The target is an aminopeptidase from Photobacterium.

Target sequence: MDYDFSQTEINIEQGTLVVTPPLFEFDNFTVVAKVLLQRLDATLIDQEPSADLQQWLIDFEGCQLLLKAEYYTASMWLELLTLNDIESLIFIQQLLSHY

Starting nanobody binder, numbered sequentially rather than by an antibody scheme: EVQLVESGGGVVQPGGSLRLSCAASGFTISTNNMYWYRQAAGIERELIASIFKGGNTSYVKSVKGRFTISRDNSENTMYLQMNSLRAEDTGLYYCAKRYRKGDTDTSGVDANGTYWGQGTLVTVSS

Structure prediction before any mutation:
């Protein structure tokens, strides 16, 4: 699978990074999310799926954050646990933008 | 203390090759993501290549297929093999590591959480 995560949108004040690739569907979240984690070499710590929301706790370089996807908007994003880690989210955006 | 020392820069003609080295100390390179950046005059440092602790690599589009990042874990050293060099590849090349929670040495990290080497100059000119 050759998913394109380079079209991202960051919100510094909310600590979120939208990473939805083109043609993302909630039904393939697990496949898409695993590709994203592989590209970041991030570790899956825990997952809490539901009918309308996927939420994975992941670790990137010691920074824990949430990878989320929502059914009704068919959107996928990273969300910081604390705004103190905003520089890690900015770096992830930079890393993804260069693929 | 975390130290990164780049070497291998020099003057080369277009189409030529150089191999850059980054000798690391104060941490184990194999358990860390490692990065190469370059900085052309008047421009911010640009991330150009990454090698992740799991062994995967990534490259910015402008160098993909021409540059290869690698490491030798027994020497605690990262490399950048640069082939088919172009004039636009001229600049200072830096190796980098990002601060991780649990790192015991925070001296030398910049405000953005990055440890840098001193840089090695690559000049591509005819």
């Amino acid at each position: 699978m050759d998913y394109d995560f380079s079209q991202t949108e960051i919100n510094i004040e909310q600590g979120t990074l939208v990473v939805t690739p083109p043609l993302f569907e909630f039904d393939n979240f697990t496949v898409v999310a695993k590709v994203l984690l592989q590209r970041l070499d991030a570790t899956l710590i825990d997952q809490e799926p539901s009918a309308d929301l996927q939420q994975w706790l992941i670790d990137f370089e010691g920074c824990q954050l949430l990878l989320k996807a929502e059914y009704y908007t068919a959107s996928m994003w990273l969300e910081l646990l604390t705004l103190n880690d905003i520089e890690s989210l900015i770096f992830i955006q930079q890393l993804l933008s260069h693929y | 203390e975390v130290q990164l020392v780049e070497s291998g820069g020099g003057v080369v003609q277009p189409g030529g090759s150089l191999r850059l080295s980054c000798a690391a100390s104060g941490f184990t390179i194999s358990t860390n993501n490692m990065y190469w950046y370059r900085q052309a005059a008047g421009i911010e440092r640009e991330l150009i290549a990454s090698i992740f602790k799991g062994g995967n690599t990534s490259y910015v589009k402008s160098v993909k297929g021409r540059f290869t990042i690698s490491r030798d874990n027994s020497e605690n050293t990262m490399y950048l093999q640069m082939n088919s060099l172009r004039a636009e590849d001229t600049g200072l090349y830096y190796c980098a590591k990002r601060y991780r929670k649990g790192d015991t040495d925070t001296s030398g990290v910049d405000a953005n959480g990055t440890y840098w080497g001193q840089g090695t100059l690559v000049t591509v000119s005819s």

All structures and binding outcomes here are computed, and none has been measured experimentally.

## Round 1

The binder replacements Asn56→Gln and Lys101→Tyr alter a CDR2 residue that hydrogen-bonds to the backbone of target Gln38 and a CDR3 residue salt-bridged to target Asp85. Predicted binding is greatly reduced from the start. The model cannot place this variant reliably, so no contacts explain the loss.

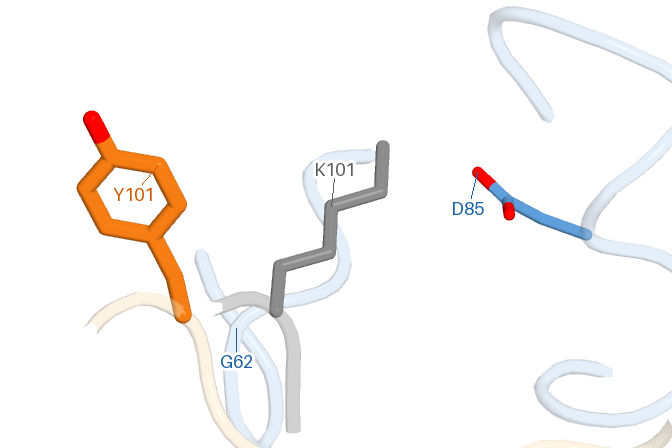
Lys101→Tyr near target Gly62 and Asp85, with the old side chain gray, the new one orange and target residues blue. Only one of the repeated predictions is pictured each time, with dashes for its possible hydrogen bonds; only those that persist from model to model count as bonds in the text.

## Round 2

Lys53→Tyr and Ser58→Ile both change CDR2, where the Lys53 backbone hydrogen-bonds to target Asp41 and Ser58 bonds to and rests against target Tyr99. The pair scores far below the starting design. No dependable binding arrangement emerges, leaving the cause open.

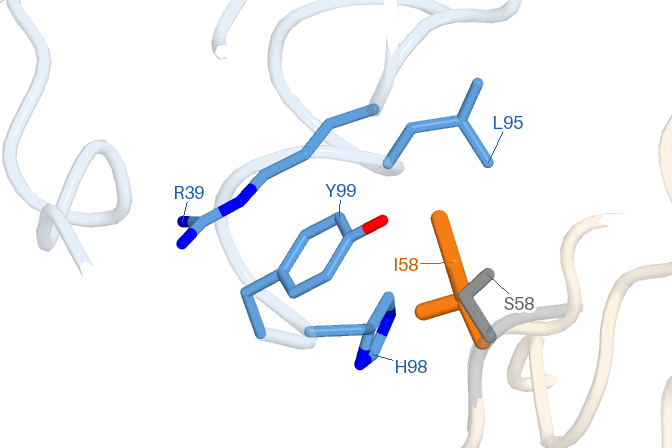
Ser58→Ile with target Arg39, Leu95, His98 and Tyr99.

## Round 3

Gly54→Ser adds a side chain where CDR2 bonds to the target's loop residue Asp41 through backbone alone. The modelled interaction gets stronger, and the replacement is kept. Serine retains that bond and adds another to Asp41, probably because its short hydroxyl-bearing side chain suits the nearby carboxylate.

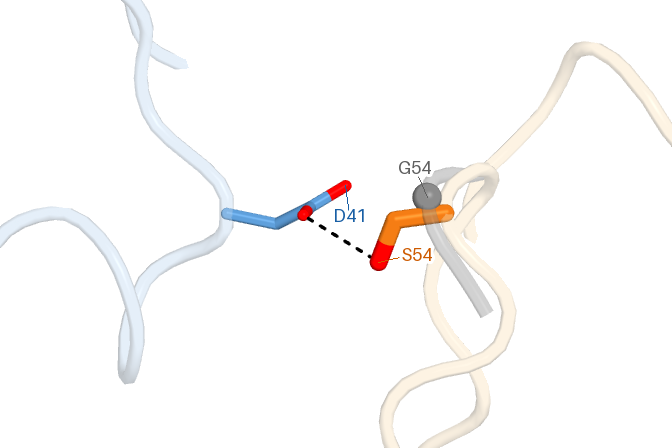
Gly54→Ser beside target Asp41.

## Round 4

Phe52→Leu changes a CDR2 residue lying against target Asp41 and Leu95, and Gly102→Tyr a CDR3 residue without stable contacts. Predicted binding is improved, and both carry forward. Leu52 contacts target Leu40 and Asp41, Tyr102 meets target Gly62, and binder Lys53 gains hydrogen bonds and a salt bridge with Asp41. The smaller leucine may let CDR2 settle closer, although either replacement could be responsible.

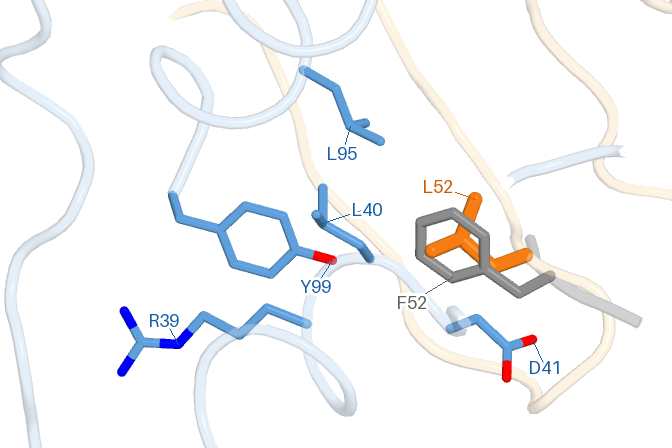
Phe52→Leu among target Leu40, Asp41 and Leu95.

## Round 5

In CDR1, Asn33→His replaces a hydrogen-bond partner of target Glu61. Predicted binding is essentially unchanged, so asparagine stays. Histidine lies against target Asp41, Phe60 and Glu61, which may offset the loss of that bond and of the salt bridges from binder Lys53 and Lys101.

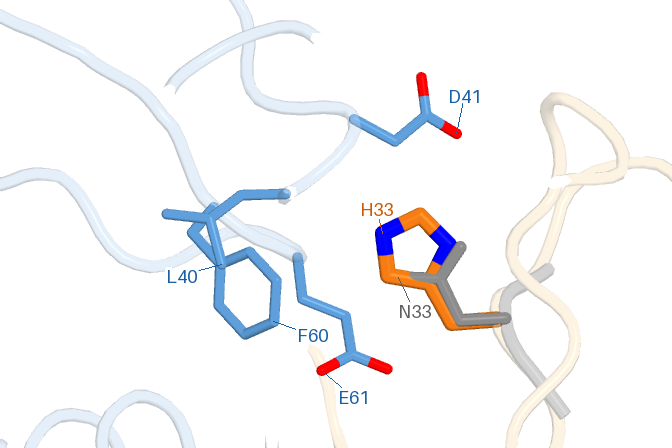
Asn33→His with target Asp41, Phe60 and Glu61.

## Round 6

Arg98→Asn shortens a CDR3 residue that salt-bridges target Glu61, hydrogen-bonds to target Ser88 and leans on target Phe91. The result is a large predicted loss. Asparagine makes only a hydrogen bond to Glu61, apparently lacking the charge and reach to engage the target's loop and helix together.

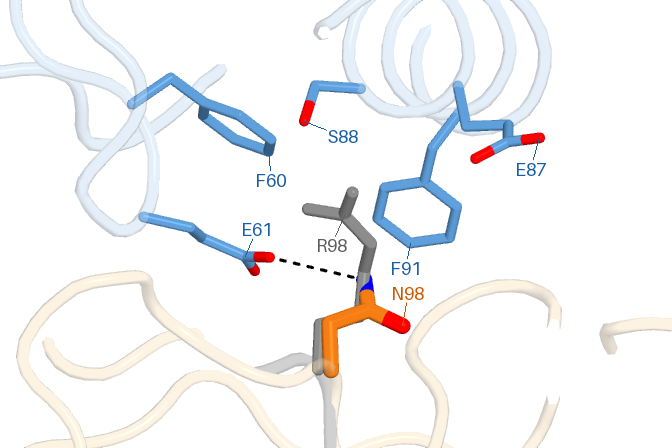
Arg98→Asn with target Glu61, Ser88 and Phe91.

## Round 7

Tyr59→Leu, at a CDR2 position grazing target His98, accompanies Lys101→Tyr, at the partner of target Asp85. By the model, this variant is much less likely to bind. Leu59 remains marginal, while Tyr101 trades the salt bridge for contact with target Gly62, which binder Tyr102 loses. Lys101→Tyr also features in round 1, making it a suspect, but it is never tested alone.

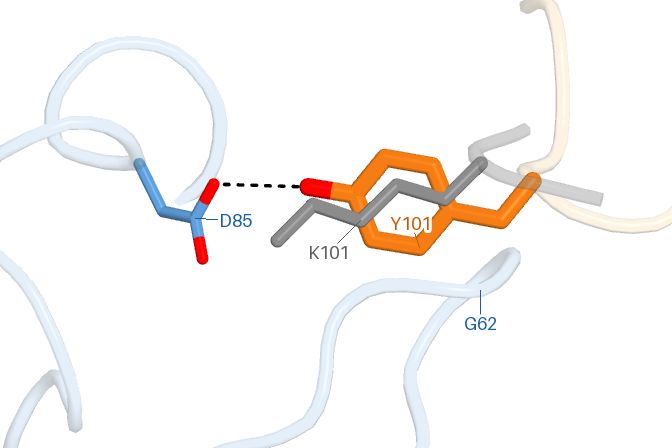
Lys101→Tyr with target Gly62 and Asp85.

## Round 8

Ser54→Val exchanges the CDR2 serine that bonds twice to target Asp41 for a branched, nonpolar residue. The modelled interaction gets much weaker. Valine hardly reaches Asp41, and binder Lys53 also loses its hydrogen bonds there. The missing hydroxyl and added bulk probably unsettle this stretch of the loop.

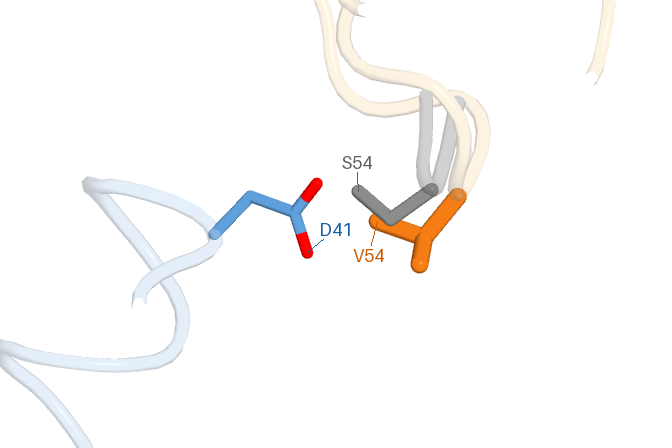
Ser54→Val beside target Asp41.

## Round 9

Tyr59→Phe removes the hydroxyl from a binder residue that only brushes target His98. The variant scores about level with the best design so far and is not adopted. Phenylalanine is equally peripheral, suggesting that the hydroxyl contributes little.

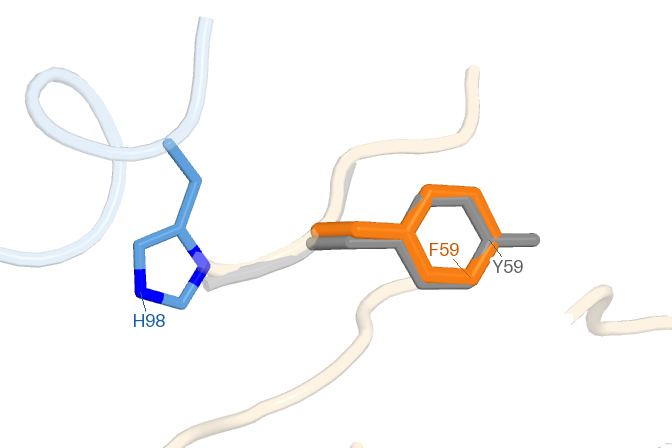
Tyr59→Phe near target His98.

## Round 10

Ile29→Phe changes a CDR1 residue with no persistent target contact, and Tyr99→Ala trims a CDR3 residue that skims target Glu61. Together they give a predicted gain and are retained. Neither gains contacts itself, but binder Tyr59 forms a backbone-to-backbone hydrogen bond with target His98 as binder Leu47 loses its bond there. Binder Lys53 and Lys101 also settle against target Asp41 and Gly62, respectively. An indirect effect on loop shape is plausible.

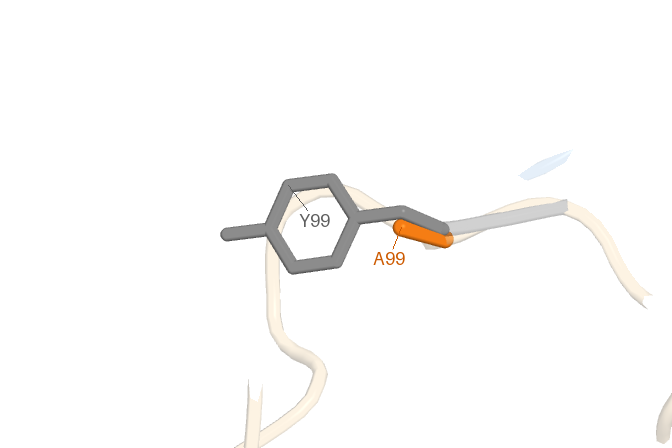
Binder Tyr99→Ala, with no target residue close enough to draw.

## Round 11

Tyr59→Thr alters the binder residue now backbone-bonded to target His98, while Arg100→Tyr alters a CDR3 residue resting on target Glu61. Predicted binding is reduced. Tyr100 still contacts Glu61, but the His98 bond passes from binder position 59 back to Leu47. That shift, or losing a positive charge near Glu61, could account for the decline.

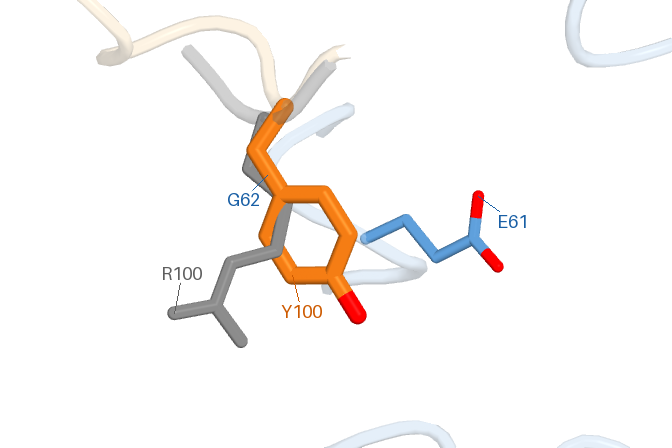
Arg100→Tyr with target Glu61 and Gly62.

## Round 12

Asn33→His and Asn56→His replace the binder's hydrogen-bond partners for target Glu61 and the target Gln38 backbone. The pair scores far below the best design so far. Both histidines touch the target without making those bonds, and binder Tyr59 loses its backbone bond. Because Asn33→His alone is neutral in an earlier design, position 56 or the combination is the likelier cause.

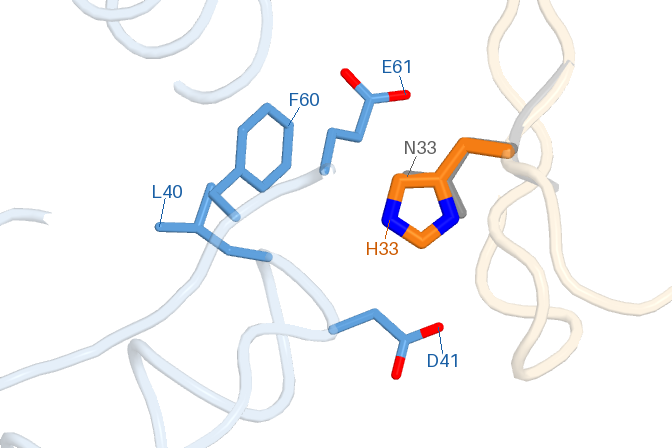
Asn33→His among target Leu40, Asp41, Phe60 and Glu61.

## Round 13

Tyr35→Val changes a CDR1 residue that bonds to target Glu61 and lies against target Phe91, and Ser54→Asn changes a partner of target Asp41. A predicted loss follows. Val35 keeps only the Phe91 contact, while Asn54 holds the backbone bond to Asp41 but turns its side chain to the target Gln38 backbone. Losing a side-chain bond to each acidic residue probably outweighs the new contacts.

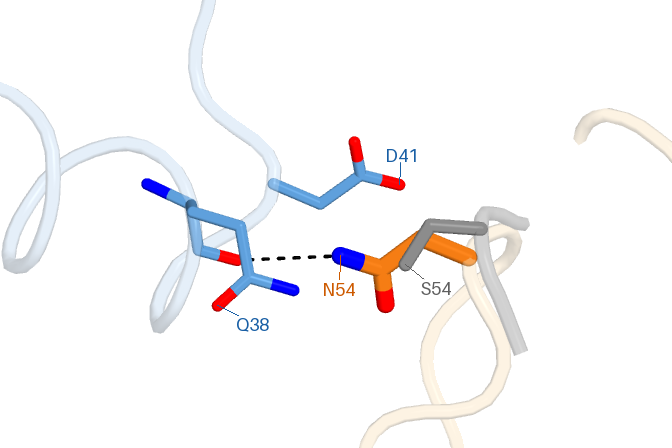
Ser54→Asn with target Gln38 and Asp41.

## Round 14

Leu52→Gln puts a polar amide where CDR2 nestles against target Leu40 and Asp41. Predicted binding drops sharply. Glutamine hydrogen-bonds to the backbone of target Arg39 and Leu40, but the Leu40 packing and the binder Tyr59 backbone bond disappear. The new bonds seemingly do not repay the cost of burying an amide in place of leucine.

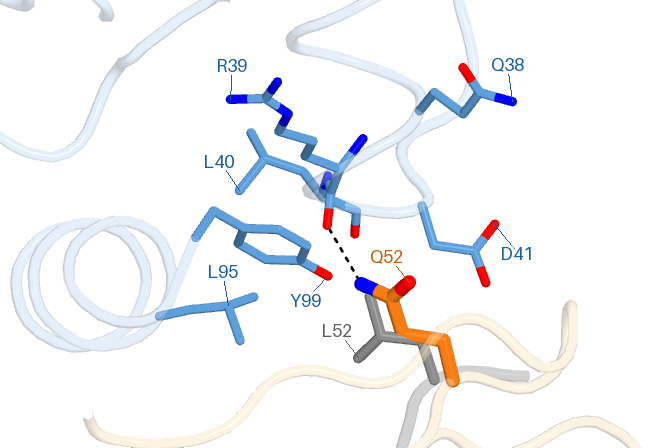
Leu52→Gln with target Arg39, Leu40, Asp41 and Leu95.

## Round 15

Leu52→Phe and Ser54→Gly restore two starting CDR2 residues at the contact with target Leu40 and Asp41. The modelled interaction becomes far weaker. Phenylalanine additionally reaches target Leu95, but the serine's side-chain bond vanishes, and binder Lys53, Ser58 and Tyr59 each lose a contact. As rounds 3 and 4 suggest, a close fit around Asp41 appears to matter more than aromatic bulk.

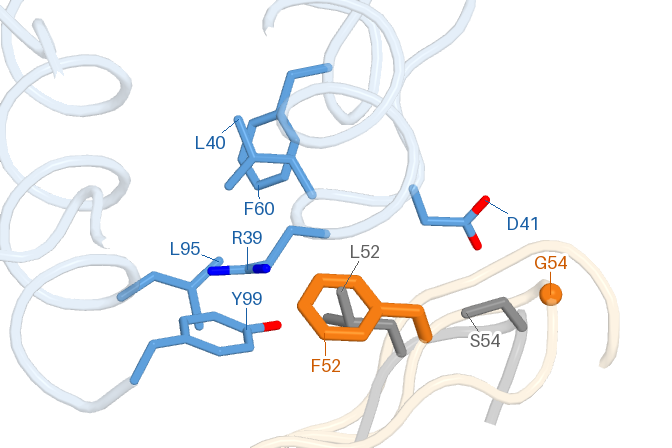
Leu52→Phe and Ser54→Gly with target Leu40, Asp41 and Leu95.

## Round 16

Phe29→Ile and Tyr102→Gly revert two binder residues that have no lasting target contact in the best design so far. The model rates the variant less likely to bind. Neither restored residue engages the target, though binder Tyr59 loses its bond to target His98. Direct contacts do not explain the result, which may reflect loop conformation.

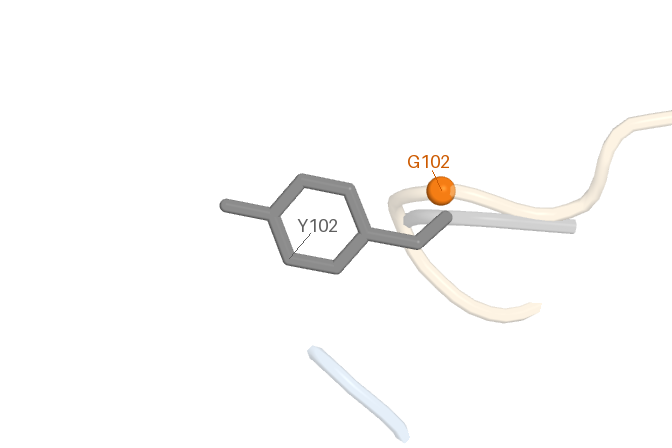
Tyr102→Gly, with no target residue near enough to show.

## Round 17

Asn56→Met replaces the CDR2 amide that bonds to the target Gln38 backbone. Predicted binding is reduced. Methionine instead lies against target Arg39 and Tyr99, while binder Leu52 loses contact with target Leu40. Nonpolar contact here seems a poor substitute for the hydrogen bond.

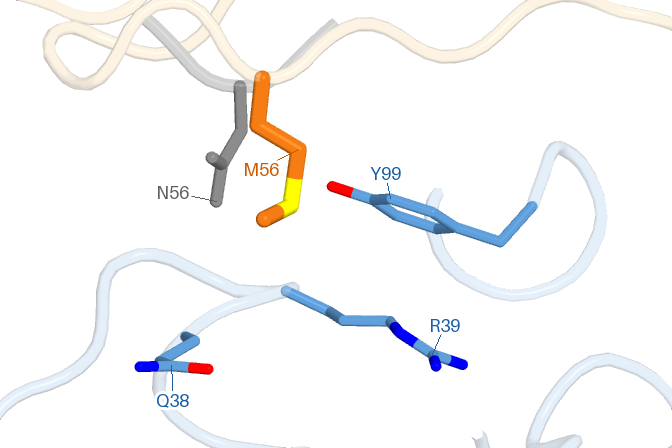
Asn56→Met with target Gln38, Arg39 and Tyr99.

## The resulting design

The best design overall comes from round 10 and carries Ile29→Phe, Phe52→Leu, Gly54→Ser, Tyr99→Ala and Gly102→Tyr. Its predicted binding is far better than the starting design's, and its interface is modelled with confidence.

Final sequence: EVQLVESGGGVVQPGGSLRLSCAASGFTFSTNNMYWYRQAAGIERELIASILKSGNTSYVKSVKGRFTISRDNSENTMYLQMNSLRAEDTGLYYCAKRARKYDTDTSGVDANGTYWGQGTLVTVSS

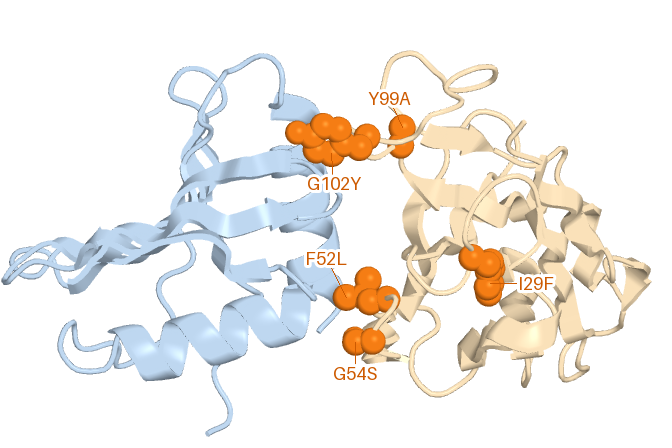
The final complex, with the target pale blue, the binder pale orange and side chains that differ from the start as orange spheres.

The predictions favor a binder that engages the target's two acidic loop residues, Asp41 and Glu61. Around Asp41, they favor nonpolar leucine at binder position 52, positive lysine at 53, a small hydroxyl at 54 and asparagine at 56 to bond with the nearby target backbone. Around Glu61, they favor the long, charged binder Arg98, supported by the hydrogen-bonding Tyr35 and Asn33, although histidine alone is tolerated at 33. Binder Leu47, Ser58, Val60 and the Tyr59 backbone cover the target helix bearing Phe91 and His98, and residues with little direct contact may help by shaping the loops.

The clearest things to avoid, by the model, are glutamine at binder position 52, valine at 54 and a short neutral residue at 98. Trading established hydrogen bonds or salt bridges for bulkier contact brings no predicted gain in these designs.